# Mutational analysis of a nanobody designed against a DUF3813 protein

The target is a DUF3813 domain-containing protein from Bacillaceae.

Target sequence: MRNELFGRAKKAVELAYNSNGSQPELIAKARNELSSAFANSTIAEQAQLHQMQDLLDSLENSIQIE

Starting nanobody (VHH), numbered sequentially along the chain: QVQLQESGGGLVQPGGSLRLSCAASGFTGDFKFSSWVRQAPGEGREWVSTINLDGSLTYYADSVEGRFTIARDNVKNTLYLLMDSLKSDDTAVYYCARVPSDSGPGGRWYWGQGTQVTVSS

Structure prediction before any mutation:
Amino acid sequence: MRNELFGRAKKAVELAYNSNGSQPELIAKARNELSSAFANSTIAEQAQLHQMQDLLDSLENSIQIE
Amino acid sequence: QVQLQESGGGLVQPGGSLRLSCAASGFTGDFKFSSWVRQAPGEGREWVSTINLDGSLTYYADSVEGRFTIARDNVKNTLYLLMDSLKSDDTAVYYCARVPSDSGPGGRWYWGQGTQVTVSS
Repeated sequence: MRNELFGRAKKAVELAYNSNGSQPELIAKARNELSSAFANSTIAEQAQLHQMQDLLDSLENSIQIE
Repeated sequence: QVQLQESGGGLVQPGGSLRLSCAASGFTGDFKFSSWVRQAPGEGREWVSTINLDGSLTYYADSVEGRFTIARDNVKNTLYLLMDSLKSDDTAVYYCARVPSDSGPGGRWYWGQGTQVTVSS
């Protein structure tokens, strides 16, 4: 019963990073996957999901600065 | 101001190993996110690996997973990339990029100048 949504969210964030944020749909998908993963997450997993959200925000900030 | 300086790059044969280091200066806090990003000639940048403050969150690009290890020394405020089983496809300029913990939501990435890694026989 491992949280597959957690794993999908993690991969979606990685894909957004690998595109350098040049594909806004990947960023949007990663945010949706993160949101979906919260519903079935433990407290420890939710803390990691918040850090992934912050990491995705960091990617968006890097694009705007460039 | 945060200043990042990479070192450890060089010329290496396929199958070899290198350890990249990234020293931080002009800053006494910690970094909530730290990454290695590489760029080969004529290519876009590729996020290679990312680690958070306590190491509970790590990412590796599929192309390097199992061969590269990201690590951080929070006492020295230094970031490392251990590269094993190097291949010609790993040839690139490798950049250190870090986000200070006190920089608000998402924060801002500070970038080093890069260190060249060349894998060729």

All structures and effects on binding are computational predictions, not measurements.

## 1. p.Val99Arg

The starting nanobody is the first baseline. Its CDR3 residue Val99, which only grazes target Ser58, becomes arginine. Predicted affinity falls sharply, and the mutation is discarded. The variant cannot be placed on the target with confidence, so its contacts are unknown. A long, charged side chain may not fit the space that the compact valine occupies.

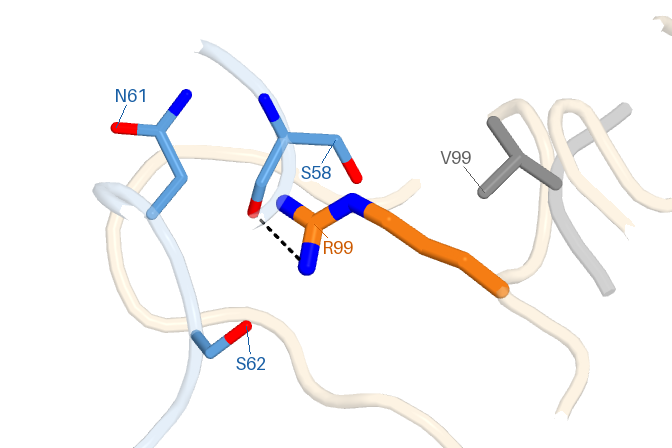
Binder mutation p.Val99Arg, with the old side chain in gray, the new one in orange, and target Ser58, Asn61 and Ser62 in blue. The close-ups each come from a single predicted structure, whose polar contacts are dashed; the discussion ignores those that don't recur across predictions.

## 2. p.Phe33Met/p.Thr50Ser

Phe33 in CDR1 rests against target Asp54 and Leu55, and Thr50 in CDR2 meets the same leucine. With methionine and serine in their places, predicted affinity is far lower, and the baseline stands. No reliable complex emerges. Removing both an aromatic ring and a methyl group plausibly leaves target Leu55 poorly covered, although the two effects cannot be separated.

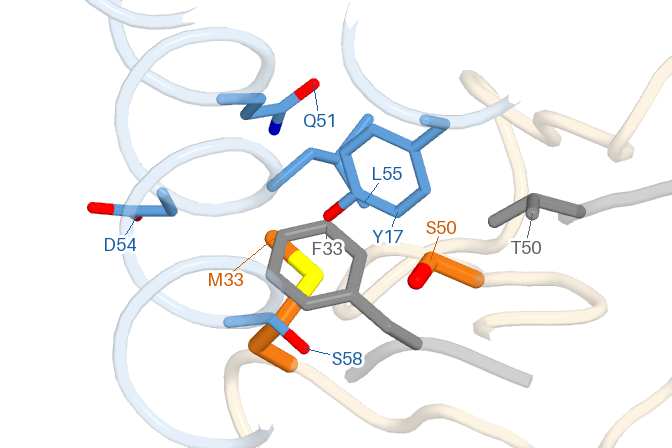
Binder mutations p.Phe33Met/p.Thr50Ser with target Tyr17, Gln51, Asp54, Leu55 and Ser58.

## 3. p.Phe33Tyr/p.Gly106His

This variant adds a hydroxyl to binder Phe33, which contacts target Asp54 and Leu55, and a side chain to CDR3 Gly106, whose backbone hydrogen-bonds to that aspartate. Predicted affinity falls steeply, and neither mutation is kept. The binding mode becomes uncertain. Crowding around target Asp54 is a possible cause, to which either mutation could contribute.

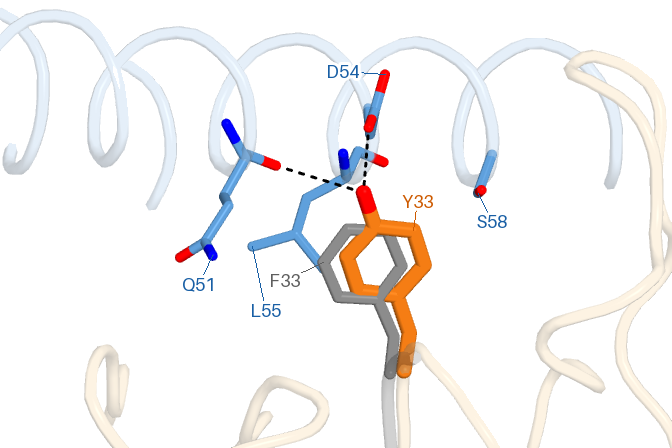
Binder mutation p.Phe33Tyr with target Gln51, Asp54, Leu55 and Ser58.

## 4. p.Tyr59Trp/p.Gly107Thr

Tyr59 in CDR2 lies against target Lys10, Val13, Glu14 and Leu55, while Gly107 in CDR3 brushes target Ser58 and Asn61. With tryptophan and threonine at these positions, predicted affinity rises, and the variant becomes the baseline.

Binder Trp59 hydrogen-bonds to the backbone of target Lys10 and contacts Lys10, Glu14, Met52 and Leu55, whereas binder Thr107 makes only marginal contact with target Ser58. Nearby, binder Phe33 gains target Gln51, and framework Trp47 exchanges target Leu59 for Glu14 and Asn18. Binder Leu57 loses target Gln51 and Met52. The larger indole may bridge the target's helices better, but this variant alone cannot assign the gain to either mutation.

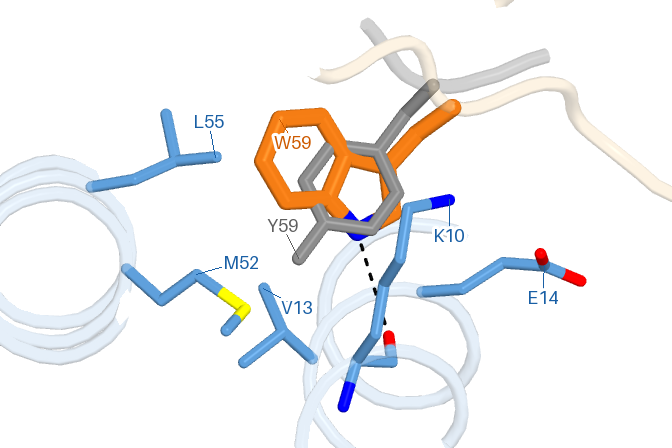
Binder mutation p.Tyr59Trp with target Lys10, Val13, Glu14, Met52 and Leu55.

## 5. p.Trp109Tyr

Tyrosine replaces Trp109 in CDR3, which in the new baseline contacts target Leu55, Ser58 and Ile63. Predicted affinity is essentially unchanged, so the baseline keeps tryptophan. Binder Tyr109 stays against target Ser58 and hydrogen-bonds to target Tyr17, but a salt bridge between framework Asp62 and target Lys11 disappears. These and other gains and losses appear to cancel.

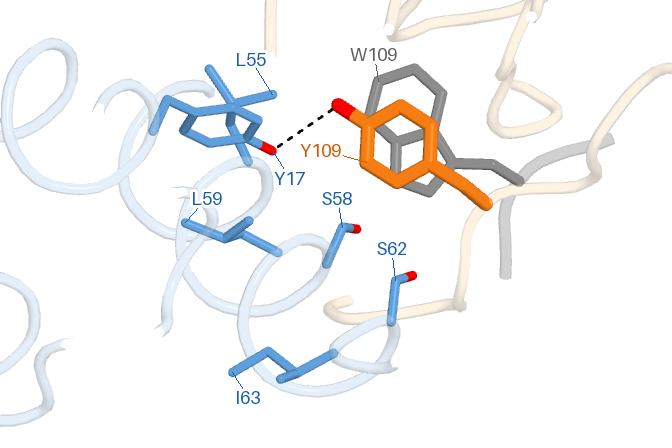
Binder mutation p.Trp109Tyr with target Tyr17, Leu55, Ser58, Leu59, Ser62 and Ile63.

## 6. p.Ser56Gln/p.Trp59Ala

Both mutations lie in CDR2, where Ser56 hydrogen-bonds to target Gln48 and Trp59 spans target Lys10, Glu14, Met52 and Leu55. The pair produces a large fall in predicted affinity and is dropped. No dependable pose is obtained. Cutting the indole back to a methyl group would be expected to leave a cavity, though the longer glutamine may also interfere.

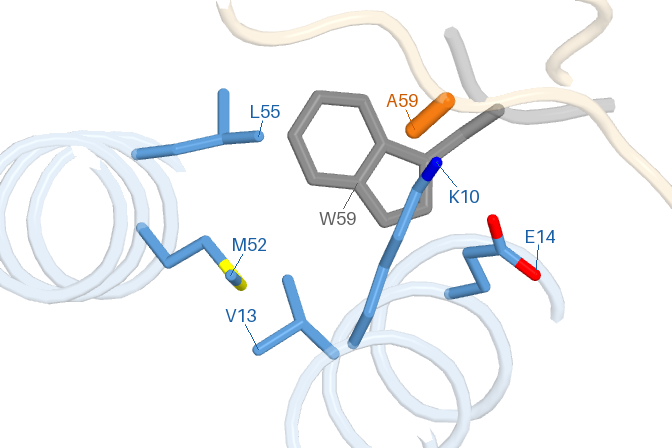
Binder mutation p.Trp59Ala with target Lys10, Val13, Glu14, Met52 and Leu55.

## 7. p.Trp109Phe

Binder Trp109, still against target Leu55, Ser58 and Ile63, now becomes phenylalanine. Predicted affinity is higher, and the mutation joins the baseline.

Of those partners, the new ring keeps only Ser58, but other binder residues gain contacts. Trp59 reaches target Val13, the Thr107 backbone hydrogen-bonds to target Ser58, and Arg108 meets target Asn61. A smaller ring may let CDR3 settle closer. Tyrosine produces the first two gains as well, so size is probably not the whole explanation. Phenylalanine also has no hydroxyl to accommodate, and this variant preserves the salt bridge to target Lys11.

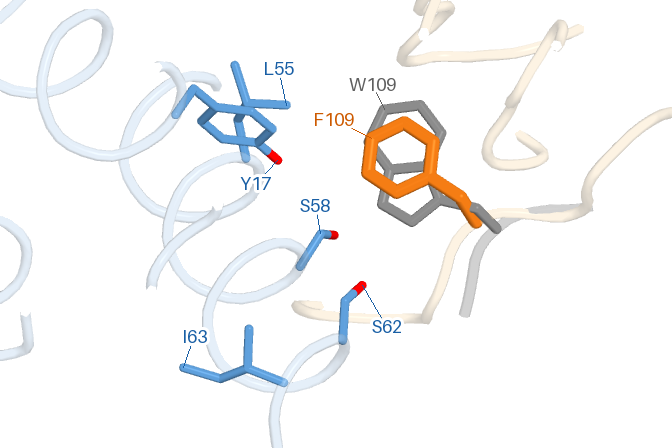
Binder mutation p.Trp109Phe with target Tyr17, Leu55, Ser58, Ser62 and Ile63.

## 8. p.Pro105Tyr/p.Phe109Pro

In CDR3, Pro105 has a faint contact with target Asp54, and Phe109 leans on target Ser58. When they become tyrosine and proline, predicted affinity falls, leaving the baseline unchanged. Binder Tyr105 finds no stable partner, Pro109 scarcely reaches target Ser58, and the salt bridge to target Lys11 is lost. Removing one proline and introducing another probably alters the loop's shape, in addition to costing the ring at position 109.

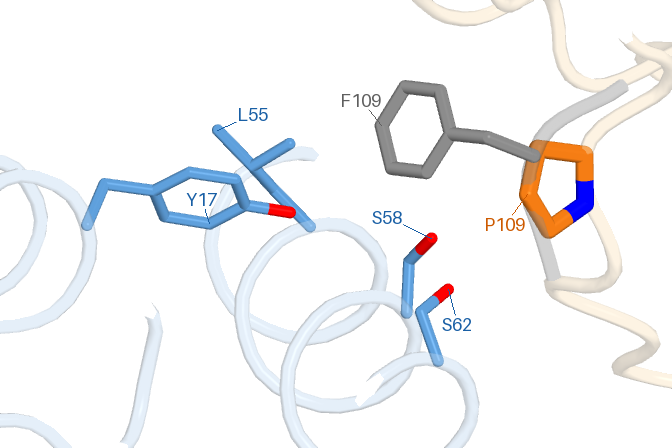
Binder mutation p.Phe109Pro with target Tyr17, Leu55, Ser58 and Ser62.

## 9. p.Asn52Ser/p.Ser56Thr

CDR2 residues Asn52 and Ser56 hydrogen-bond to target Gln51 and Gln48, respectively. The variant with serine and threonine at these positions has lower predicted affinity and is not carried forward. Binder Thr56 preserves the bond to target Gln48, but Ser52 retains only a light contact with target Gln51. Serine is probably too short for this hydrogen bond, although a cost from the threonine is not excluded.

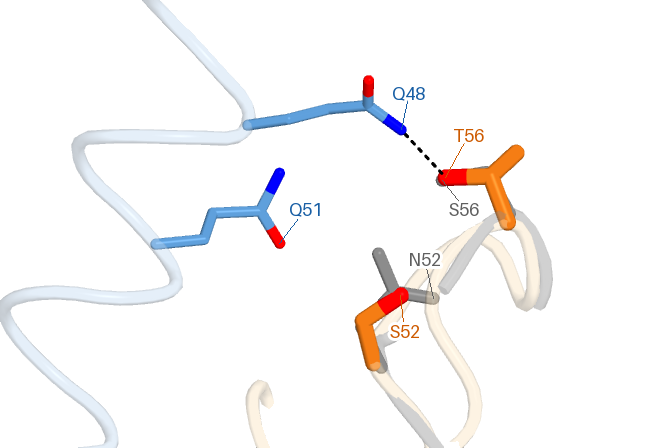
Binder mutations p.Asn52Ser/p.Ser56Thr with target Gln48 and Gln51.

## 10. p.Asn52Ser/p.Trp59Tyr

Binder Asn52, the partner of target Gln51, again becomes serine. Binder Trp59, which bonds to the backbone of target Lys10 and covers Lys10, Val13, Glu14, Met52 and Leu55, reverts to tyrosine. Predicted affinity is much lower, and the baseline is retained. Both hydrogen bonds disappear, as does the one between binder Ser56 and target Gln48. The tyrosine contacts target Glu14, Tyr17 and Leu55, suggesting that CDR2 shifts as it loses its polar anchors.

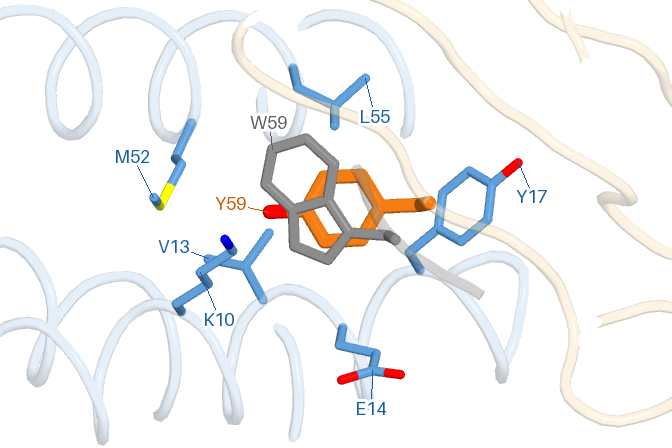
Binder mutation p.Trp59Tyr with target Lys10, Val13, Glu14, Tyr17, Met52 and Leu55.

## 11. p.Gly106His

In the baseline, the backbone of CDR3 Gly106 hydrogen-bonds to target Asp54 and Asn61. With histidine here, predicted affinity falls, so glycine stays. Both bonds are lost, leaving a slight contact with target Asn61, and neighboring binder residues Thr107 and Arg108 lose their interactions with target Ser58 and Asn61. Glycine likely allows a close approach to the helix that a bulky side chain prevents.

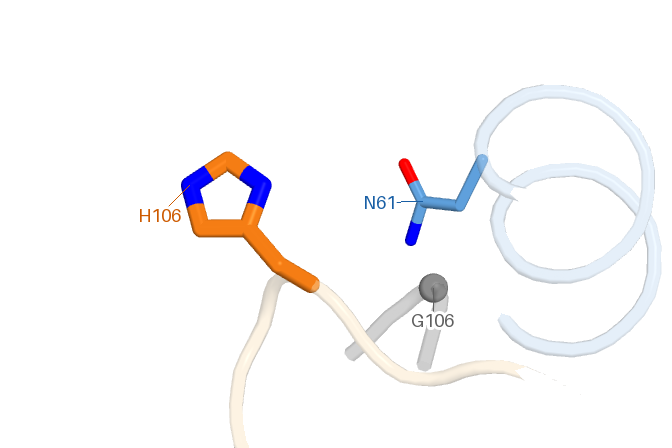
Binder mutation p.Gly106His near target Asn61, with the old binder superimposed on the new pose.

## 12. p.Trp59Tyr

Binder Trp59, which bonds to the target Lys10 backbone and reaches across to Met52 and Leu55, reverts to tyrosine on its own. Predicted affinity falls by a wide margin, and tryptophan is kept. The tyrosine still contacts target Val13, Glu14 and Leu55, but loses Lys10 and Met52. Binder Trp47 also rearranges, and Leu57 loses target Phe6. This single mutation isolates the value of Trp59, which probably comes from the indole's broad surface and well-placed NH donor.

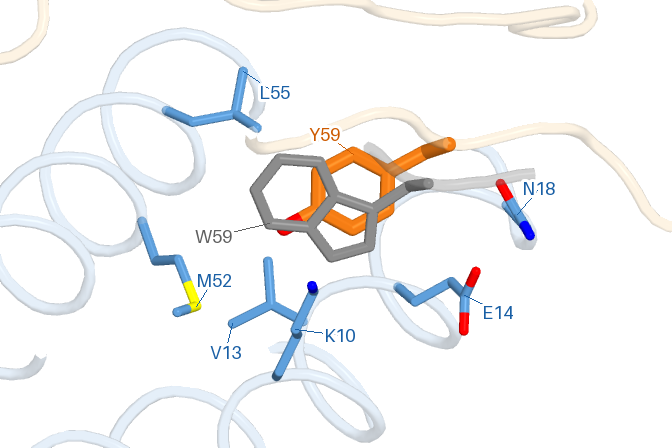
Binder mutation p.Trp59Tyr with target Lys10, Val13, Glu14, Asn18, Met52 and Leu55.

## 13. p.Gly106Arg/p.Phe109Trp

Arginine replaces binder Gly106, the backbone partner of target Asp54 and Asn61, while binder Phe109, beside target Ser58, reverts to tryptophan. Predicted affinity is lower, and both mutations are discarded. The tryptophan contacts target Leu55 and Ser58 and bonds to the Ser58 backbone, but the arginine loses both of glycine's hydrogen bonds and only skims target Asn61. Each mutation may carry a cost, given the preferences for phenylalanine in variant 7 and glycine in variant 11.

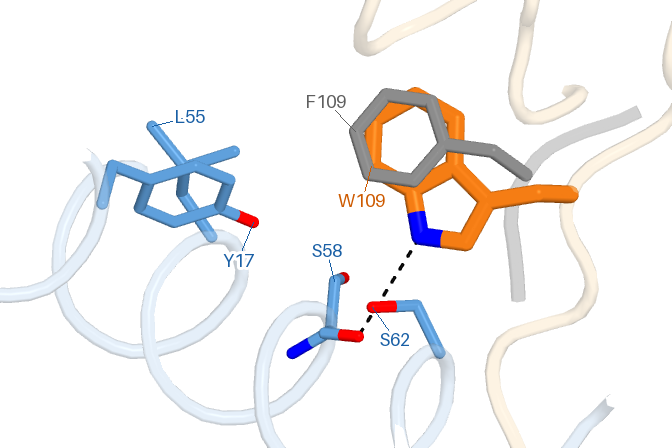
Binder mutation p.Phe109Trp with target Tyr17, Leu55, Ser58 and Ser62.

## 14. p.Asn52Ser

Here the only change is to shorten CDR2 Asn52, which hydrogen-bonds to target Gln51. A fall in predicted affinity follows, and the baseline keeps asparagine. As in variants 9 and 10, serine hardly reaches the glutamine. A new contact between binder Arg108 and target Ile65 does not compensate, which supports the inference that this hydrogen bond matters.

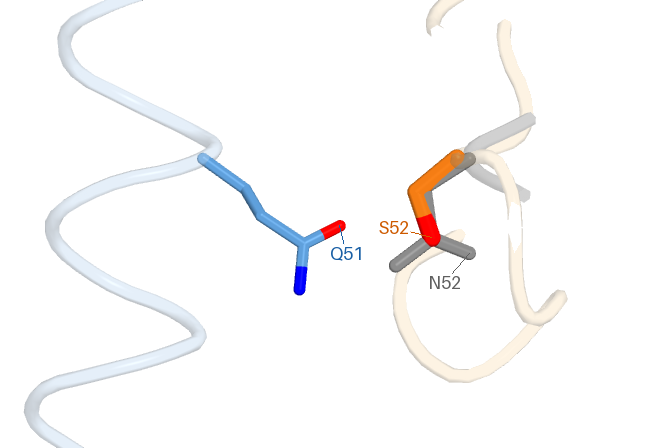
Binder mutation p.Asn52Ser with target Gln51.

## 15. p.Phe33Tyr

CDR1 Phe33, which sits against target Gln51, Asp54 and Leu55, gains a hydroxyl. Predicted affinity is lower than for the baseline, and the mutation is not adopted.

The tyrosine forms hydrogen bonds to target Asp54 and the Gln51 backbone. However, binder Thr50 loses target Leu55, and Trp47 moves from target Glu14 and Asn18 to Asn20 and Leu59. The new bonds may not repay the cost of desolvating the hydroxyl and disturbing the surrounding fit. Both mutations of variant 3 are thus unfavorable individually.

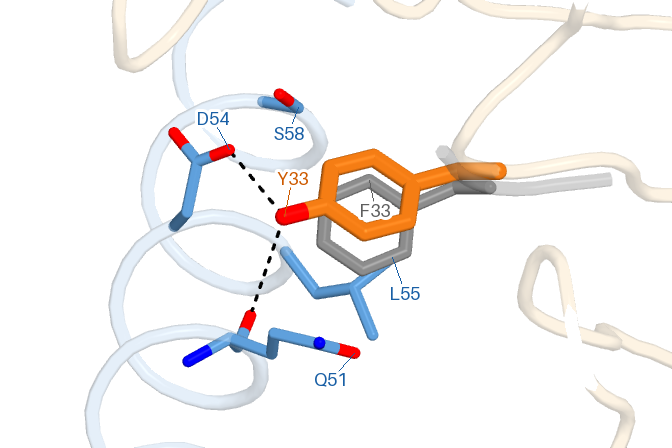
Binder mutation p.Phe33Tyr with target Gln51, Asp54, Leu55 and Ser58.

## 16. p.Leu57Ser

Serine replaces Leu57 in CDR2, which nestles among target Phe6, Lys10 and Gln48. Predicted affinity falls sharply, and leucine remains in the baseline. The modelled complex is too uncertain for contacts to be assigned. A small polar residue presumably cannot cover the nonpolar surface formed by the target's phenyl ring and the aliphatic parts of its lysine and glutamine.

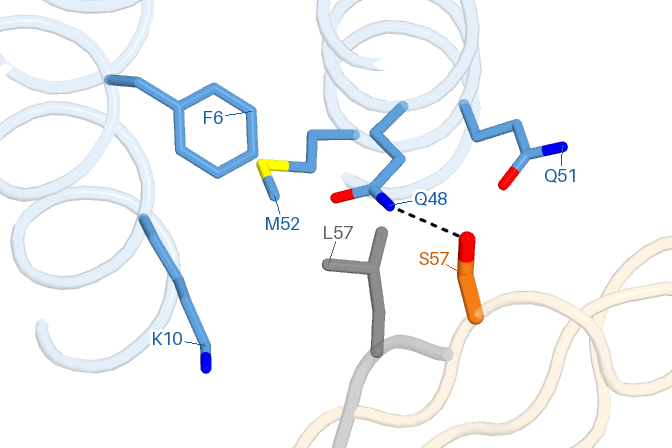
Binder mutation p.Leu57Ser with target Phe6, Lys10, Gln48, Gln51 and Met52.

## 17. p.Thr107Gly

CDR3 Thr107, whose backbone hydrogen-bonds to target Ser58, reverts to glycine. Predicted affinity rises, making this variant the baseline. The backbone bond persists, while a close like-charge pairing of binder Glu65 with target Glu14 disappears, along with the contact between binder Arg108 and target Asn61. The local contacts do not explain the gain, though reduced repulsion or a less strained loop could. Together with variant 12, this points to Trp59 as the source of the improvement in variant 4.

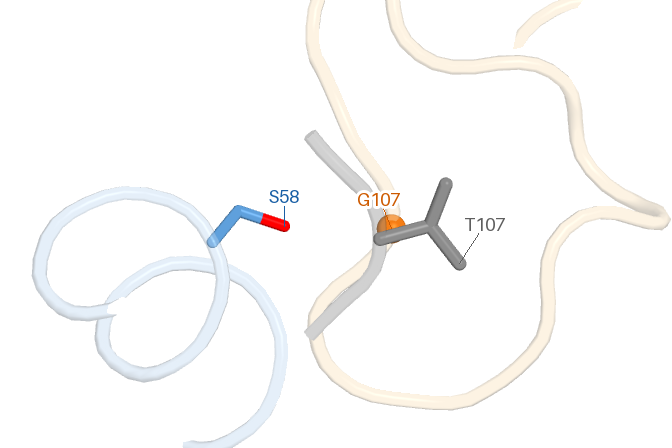
Binder mutation p.Thr107Gly with target Ser58.

## Final design

Variant 17 is the best design overall. It differs from the start by p.Tyr59Trp/p.Trp109Phe, its predicted affinity is far higher, and its interface is modelled with confidence.

Final sequence: QVQLQESGGGLVQPGGSLRLSCAASGFTGDFKFSSWVRQAPGEGREWVSTINLDGSLTWYADSVEGRFTIARDNVKNTLYLLMDSLKSDDTAVYYCARVPSDSGPGGRFYWGQGTQVTVSS

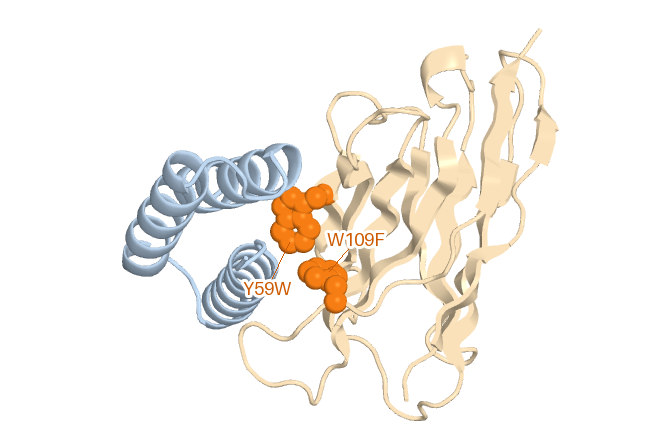
The final complex, with the target in pale blue, the binder in pale orange and the p.Tyr59Trp/p.Trp109Phe side chains as orange spheres.

## What this target wants from a binder

The predictions favor a hydrophobic patch that spans the target's helices. At its center, binder Trp59 covers target Lys10, Val13, Glu14, Met52 and Leu55 and bonds to the Lys10 backbone. It is supported by nonpolar Leu57 against target Phe6, Phe33 and Thr50 against target Leu55, and Phe109 against target Tyr17 and Ser58.

Around this patch, they favor Asn52 for its reach to target Gln51, and glycines at binder positions 106 and 107, whose backbones bond to target Asp54, Ser58 and Asn61. Binder Ser56 bonds to target Gln48, Trp47 covers target Glu14, Tyr17 and Asn18, and Lys32 and Asp62 form salt bridges with target Asp54 and Lys11, although no variant isolates these contributions.

The predictions argue against shrinking binder residues 52, 57 or 59, placing arginine at 99, or adding bulk at 106 or 107. Aromatic residues are not interchangeable here: tryptophan is preferred at 59 and phenylalanine at 33 and 109, even where tyrosine offers extra hydrogen bonds.